# A helical minibinder against human PARP10

An arginine on a loop of human poly [ADP-ribose] polymerase 10 (PARP10) meets a cluster of acidic side chains on an 89-residue minibinder. All structures and outcomes described here are model predictions, with no experiment behind them.

Target sequence: MAGQTLKGPWNNLERLAENTGEFQEVVRAFYDTLDAARSSIRVVRVERVSHPLLQQQYELYRERLLQRCERRPVEQVLYHGTTAPAVPDICAHGFNRSFCGRNATVYGKGVYFAKRASLSVQDRYSPPNADGHKAVFVARVLTGDYGQGRRGLRAPPLRGPGHVLLRYDSAMDCICQPSIFVIFHDTQALPTHLITCEHVPRASPDDPSGAHHHHHH

Starting binder: MSSEEQEEFLEMLLARLEEVIDQMIEVSETYQRKYKEYRNGGGSSPSSPSEIEEELQDLIDNFMNLFDQFMILLELIYRLVKKMRKDRQ

The two are predicted to dock like this:
Amino acid sequence: MAGQTLKGPWNNLERLAENTGEFQEVVRAFYDTLDAARSSIRVVRVERVSHPLLQQQYELYRERLLQRCERRPVEQVLYHGTTAPAVPDICAHGFNRSFCGRNATVYGKGVYFAKRASLSVQDRYSPPNADGHKAVFVARVLTGDYGQGRRGLRAPPLRGPGHVLLRYDSAMDCICQPSIFVIFHDTQALPTHLITCEHVPRASPDDPSGAHHHHHH
Amino acid sequence: MSSEEQEEFLEMLLARLEEVIDQMIEVSETYQRKYKEYRNGGGSSPSSPSEIEEELQDLIDNFMNLFDQFMILLELIYRLVKKMRKDRQ
């Protein structure tokens, strides 16, 4: 029943009771963004991530963005699907480019976040472990002013011809409907919750007798 | 925050700052070795010149990320020390 608490000198991972408002709000927001996967993904547990040192670094960065940003929210709550081995590293050190897929990405060489959980729960981003459990972080992310990402970026894109030295704060996949954001500084994102989820068998009108195991028959 | 809690948090910030400084030194030393290989045309290097150029750029990117962390830690330490001085006077 009681969840594991993963502790280090600078961090804490604490399981939330299902009857708390915090648990219910995290789960509600997660399911609201699962889209079609809503019927095939079940939350196993939600844990709060605490990292006071990283949080103070994040809040200072946020303070700087608020001083210069005009009308756009500087911060978004986004999702990051990851592997079971990466979870302790993220809890201990935050979203570090070195172990979050830094070098092989279409919108730049940074850490990737999804606006909707439906992307993050795909197995390529959150592969199940031996128990069938998938890891998805909820993060506060300082996207600030964002620009069009492209392959090979090592920093956010430049703002434009008249701003040769000015860069955006982050990169994204599509200016008209952003669904993916990329950050390039380790302190631009703060993990707040870890969602452990799993595949459930489809409630399937197509599987009245276990027809899947008989596909070749 | 109590005086004891302030001192503990300062030690945590200083320990992290030391880690970041050590990493910056290591990256700088690695860069200098790789740049020497690049300048010498990669004679005895197992890497091609274009691979060395990419490695050099990766080291620059890493150093800049560490430098940003260093600057953030300095600001946090400065703010804490100022608060501790005010609280003691």

That arginine is the target's Arg154, which forms salt bridges with binder Glu54, Asp58 and Asp61. These lie on the binder's second helix, which continues past target His185 and Asp186 to a helical surface around target Leu60. The binder's first helix rests on target Leu53. Each variant is compared with the parent sequence, the best design up to that point.

## The helical surface around target Leu60

With p.Phe9Leu and p.Ile72Leu together, the modelled interface improves. In the first helix, Phe9 packs against target Leu53 and Gln56, whereas the smaller Leu9 reaches only Gln56. In the second, Leu72 keeps the isoleucine's contacts with target Leu60 and Thr187 but leaves Gln57. Leucine generally suits a helix better than the β-branched isoleucine, which may help, though neither mutation is tested alone. Both enter the parent sequence.

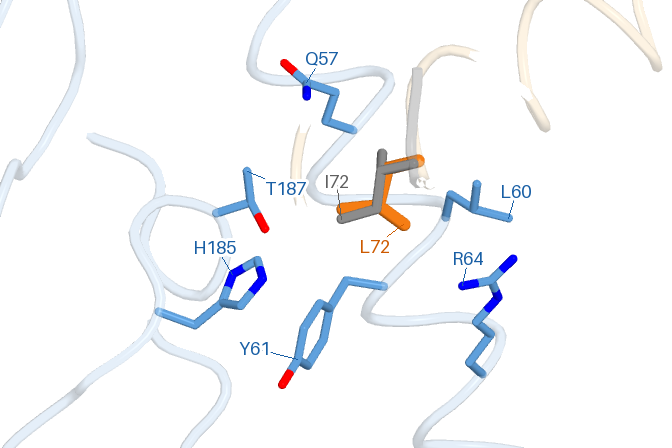
The p.Ile72Leu site near target Leu60 and Thr187, with the old side chain in gray, the new one in orange and target residues in blue. Only one of the repeated predictions is pictured each time, with dashes for its possible hydrogen bonds; the text counts only contacts that most of the models share.

The pair p.Glu54Val and p.Leu72Pro makes the modelled interface deteriorate sharply, and the binder can no longer be placed reliably. Valine lacks the charge behind Glu54's salt bridge to target Lys109. Proline cannot donate a backbone hydrogen bond and may distort the helix where Leu72 meets target Leu60 and Thr187. Either could be responsible.

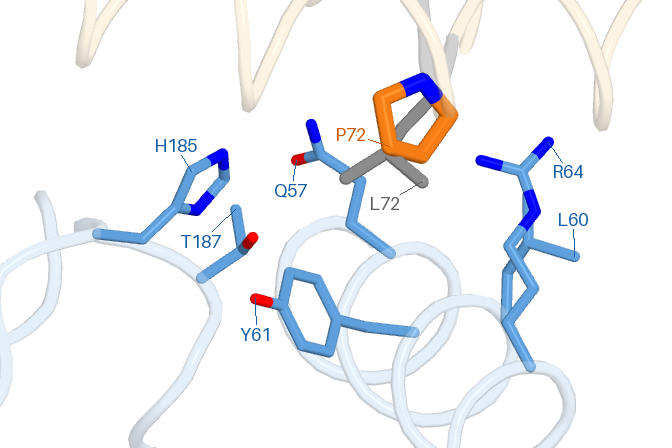
The p.Leu72Pro mutation, laid onto the parent's pose, near target Leu60 and Thr187.

## The flanks of the site

Combining p.Arg16Trp with p.Asn62Pro causes a large deterioration, leaving no dependable binding pose. Tryptophan puts a rigid ring where the flexible Arg16 lies against target Leu53. Asn62 only grazes target Arg97 and Ser98, so any harm from proline probably comes through bending the second helix.

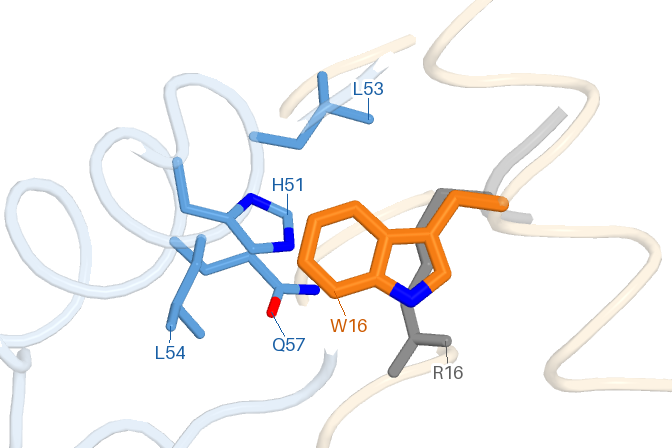
The p.Arg16Trp site beside target His51, Leu53, Leu54 and Gln57.

On its own, p.Arg79Gln makes the modelled interface deteriorate severely, and the binder's placement becomes uncertain. Arg79, late in the second helix, forms a salt bridge with target Glu63. Glutamine is shorter and neutral, so the result suggests that this charge pair anchors one end of the interface.

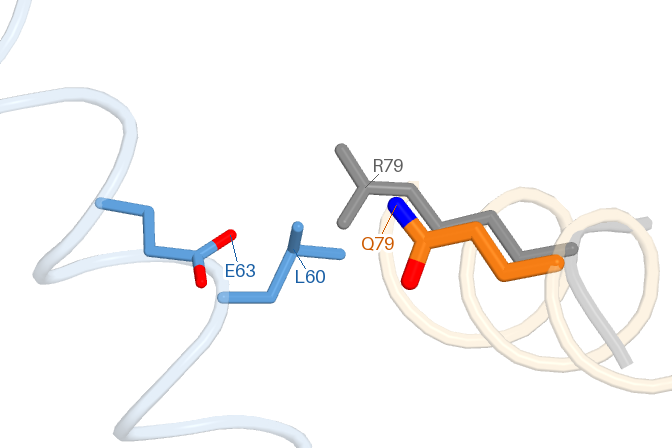
The p.Arg79Gln site with target Leu60 and Glu63.

After p.Glu8Gln, the modelled interface is essentially unchanged. Neither side chain at this first-helix position makes lasting contact with the target, which probably explains why the charge is dispensable. The parent sequence keeps Glu8.

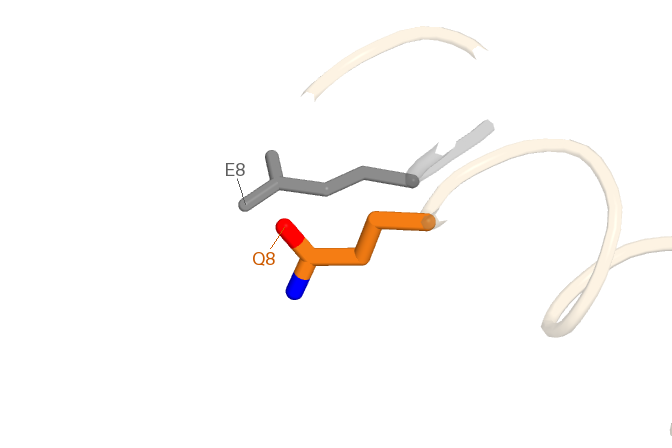
The p.Glu8Gln site, with no target residue near enough to draw.

The modelled interface improves when p.Leu14Gln accompanies p.Met71Glu. Position 14, in the first helix, stays clear of the target before and after. Met71 also has no stable partner, but Glu71 forms a salt bridge from the second helix to target Arg64. That pairing is the likelier explanation, although a contribution from Gln14 cannot be excluded. Both mutations are carried forward.

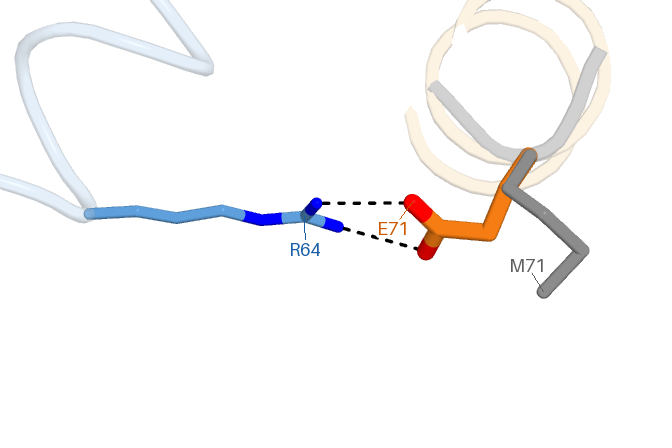
The p.Met71Glu site with target Arg64.

## Around target Gln56 and His185

A variant carrying p.Leu9Glu and p.Leu13Gly deteriorates markedly at the modelled interface. Glu9 trades packing against target Gln56 for a hydrogen bond to it. Leu13 rests on target Leu53, which glycine hardly reaches. Lost hydrophobic cover and glycine's tendency to loosen helices may outweigh the new bond.

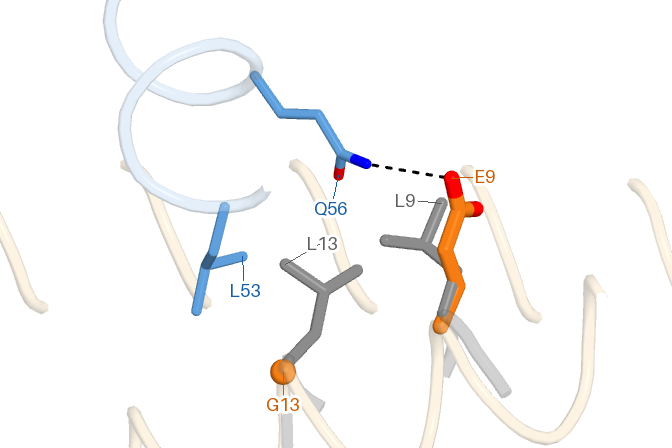
The p.Leu9Glu and p.Leu13Gly sites with target Leu53 and Gln56.

For p.Glu19Gln with p.Leu76Phe, the deterioration is steep, and no convincing pose emerges. Glu19, in the first helix, merely brushes target Trp10, while Leu76, in the second, nestles among target Gln56, Gln57 and Leu60. An aromatic ring may be too bulky for that space, though the two mutations are not separated.

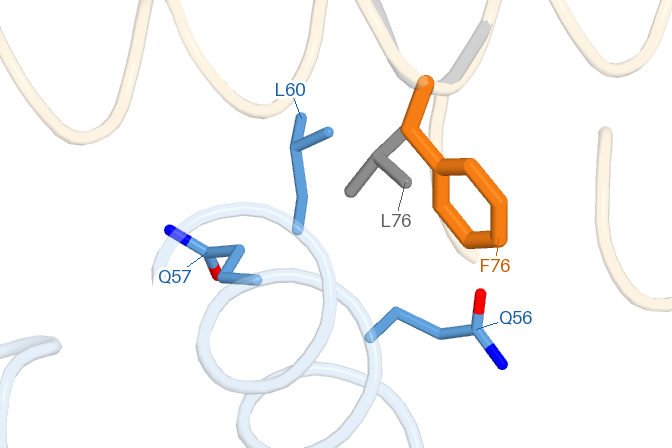
The p.Leu76Phe mutation, laid onto the parent's pose, among target Gln56, Gln57 and Leu60.

The single mutation p.Asp68Leu improves the modelled interface. Asp68, in the second helix, hydrogen-bonds to target His185, whereas leucine packs against both His185 and Tyr61. These rings appear to favor a nonpolar neighbour, perhaps because burying a carboxylate costs more than its hydrogen bond returns. Leu68 joins the parent sequence.

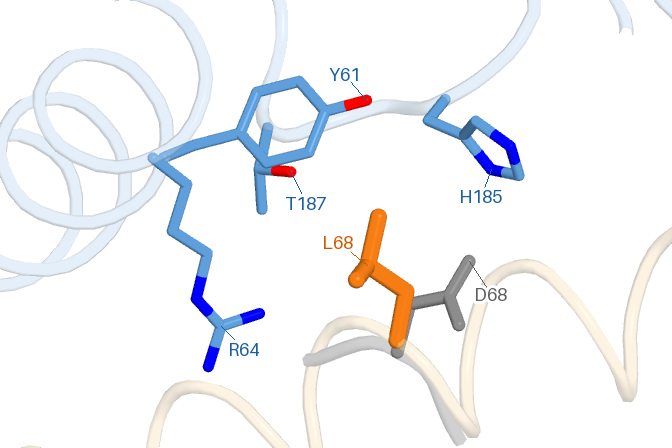
The p.Asp68Leu site with target Tyr61, Arg64, His185 and Thr187.

With p.Leu73Pro, the modelled interface deteriorates greatly. Leu73 lies against target Gln57, but proline scarcely touches it, and binder Asn65 also loses its packing against target Asp186. An effect two helical turns away suggests that proline disturbs how the second helix sits.

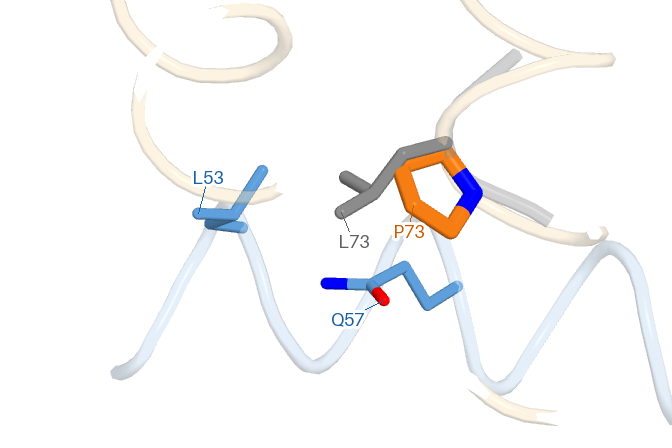
The p.Leu73Pro site with target Leu53 and Gln57.

## The first helix and target Arg154

Together, p.Met12Leu and p.Gln57Asp leave the modelled interface about level. Binder position 12 switches its packing from target Trp10 to Leu53, perhaps an even exchange of hydrophobic contacts. Binder Asp57 lies against target Arg154 as the glutamine does, and binder Asp61 picks up contact with target Arg97. Neither mutation is kept.

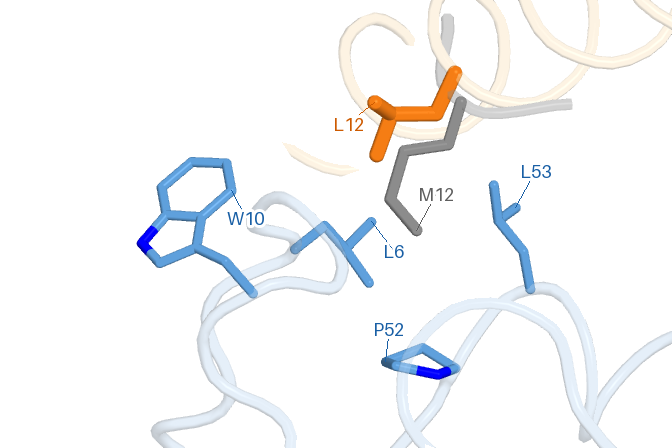
The p.Met12Leu site with target Leu6, Trp10, Pro52 and Leu53.

Pairing p.Leu9Met with p.Gln57Asp makes no appreciable difference. Leu9 only skims target Gln56 in the current parent sequence, and the longer methionine packs against it. Binder Asp57 here adds a salt bridge to target Arg154. These extra contacts bring no evident gain, and the parent sequence stands.

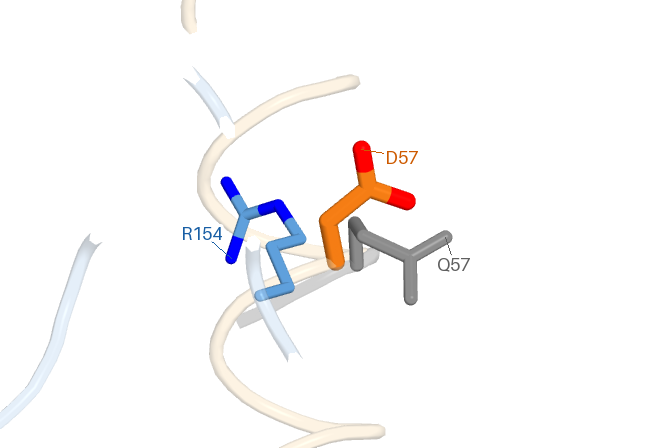
The p.Gln57Asp site with target Arg154.

The modelled interface holds steady under p.Leu9Met plus p.Glu29Ala, so neither is adopted. Met9 again reaches target Gln56, and binder Asp61 gains contact with target Arg97. First-helix position 29 does not engage the target as either residue.

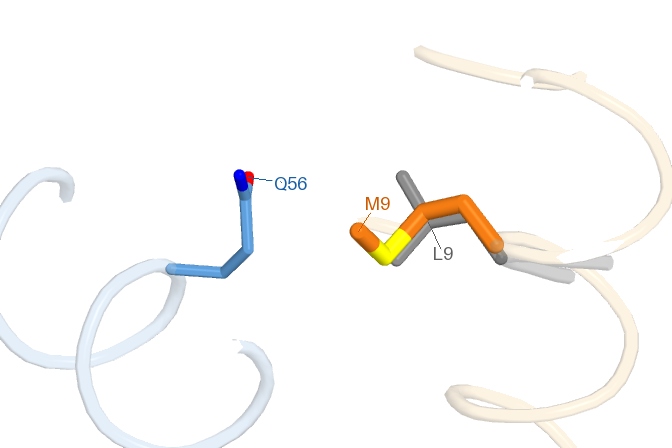
The p.Leu9Met site with target Gln56, in the variant that includes p.Glu29Ala.

When p.Leu9Met comes with p.Ser44Thr, the result again matches the parent sequence, which is retained. Position 44 sits in a binder loop without a stable target contact. Met9 packs on target Gln56 once more, suggesting that closer packing there is worth little.

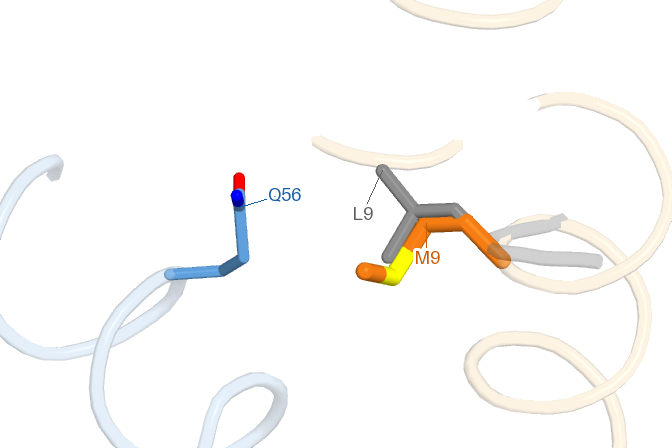
The p.Leu9Met site with target Gln56, in the variant that includes p.Ser44Thr.

## Along the second helix

Introducing p.Leu73Lys and p.Glu75Thr makes the modelled interface deteriorate substantially. Lys73 still packs against target Gln57 and adds a hydrogen bond to it. Thr75 stays on target Leu60 but reduces the glutamate's salt bridge with target Arg64 to a hydrogen bond. Elsewhere, binder Gln69 gains a hydrogen bond to target Asp186, and binder Met12 leaves target Trp10. The lost charge pair, a new charge on the packing face, or both could explain the decline.

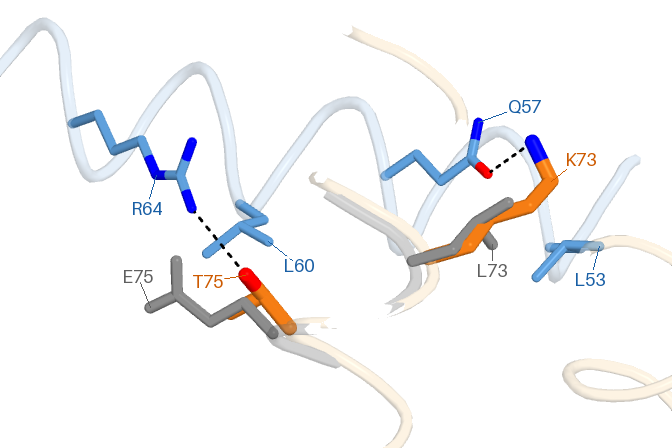
The p.Glu75Thr and p.Leu73Lys sites with target Leu53, Gln57, Leu60 and Arg64.

Tested alone, p.Gln57Asp has no clear effect on the modelled interface and is set aside. Binder Asp57 keeps its packing on target Arg154 and adds a salt bridge, while binder Asp61 gains contact with target Arg97. The arginine at 154 already has acidic partners, so another may be redundant.

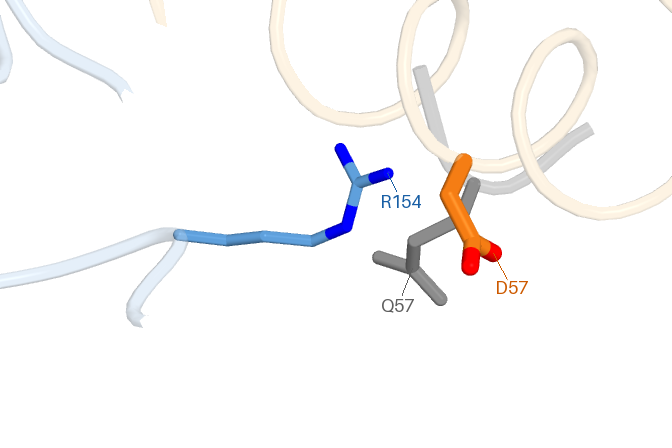
The p.Gln57Asp mutation alone, beside target Arg154.

From p.Leu13Lys with p.Asn65Gln comes a pronounced deterioration. Lys13 stays against target Leu53 and hydrogen-bonds to target Gln56, but brings charge to a hydrophobic contact. Asn65 packs against target Asp186 and hydrogen-bonds to it, backbone included. The longer Gln65 instead bonds to the backbone of target Phe184 and engages His185 through packing and a backbone hydrogen bond. Losing Asp186 may be costly, though the change at position 13 could matter as much.

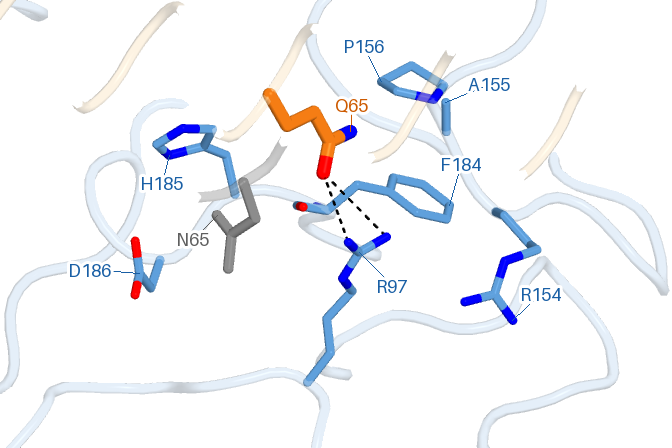
The p.Asn65Gln site with target Arg154, Phe184, His185 and Asp186.

## What the target favors

The best design carries p.Phe9Leu, p.Leu14Gln, p.Asp68Leu, p.Met71Glu and p.Ile72Leu. Its modelled interface is greatly improved over the start and is predicted with confidence.

Final binder: MSSEEQEELLEMLQARLEEVIDQMIEVSETYQRKYKEYRNGGGSSPSSPSEIEEELQDLIDNFMNLFLQFELLLELIYRLVKKMRKDRQ

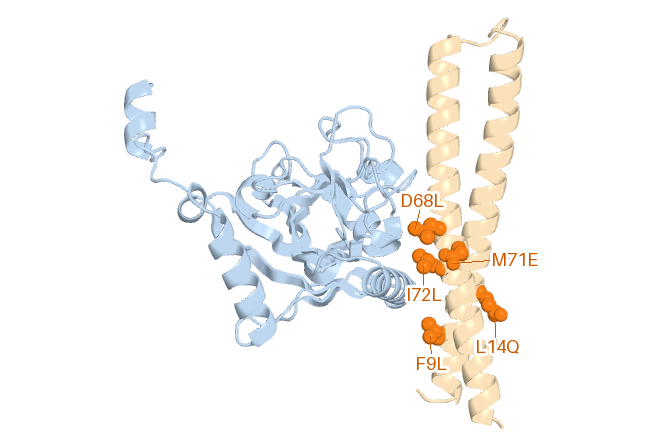
The whole final complex, with the target in pale blue, the binder in pale orange and side chains that differ from the start as orange spheres.

The predictions favor an unbroken second helix with a nonpolar centre. Binder Leu68 covers target Tyr61 and His185, while Leu72, Leu73 and Leu76 cover the surface around target Gln57 and Leu60. From the first helix, Leu13 and Arg16 rest on target Leu53, and Met12 on target Trp10.

Around this centre, the models favor complementary charges: binder Glu54, Asp58 and Asp61 at the target's Lys109 and Arg154 patch, Glu71 and Glu75 at target Arg64, and Arg79 at target Glu63. Binder Asn65 supplies a short polar side chain for target Asp186. The choices at binder positions 68 and 79 have the most direct support, since each is tested singly.

The predictions argue against proline in the second helix and against neutralizing Arg79. On the weaker evidence of paired mutations, they also disfavor glycine or lysine at 13, an aromatic ring at 76, lysine at 73, threonine at 75 and a longer amide at 65. Closer packing on target Gln56 or more acid beside target Arg154 brings no predicted gain.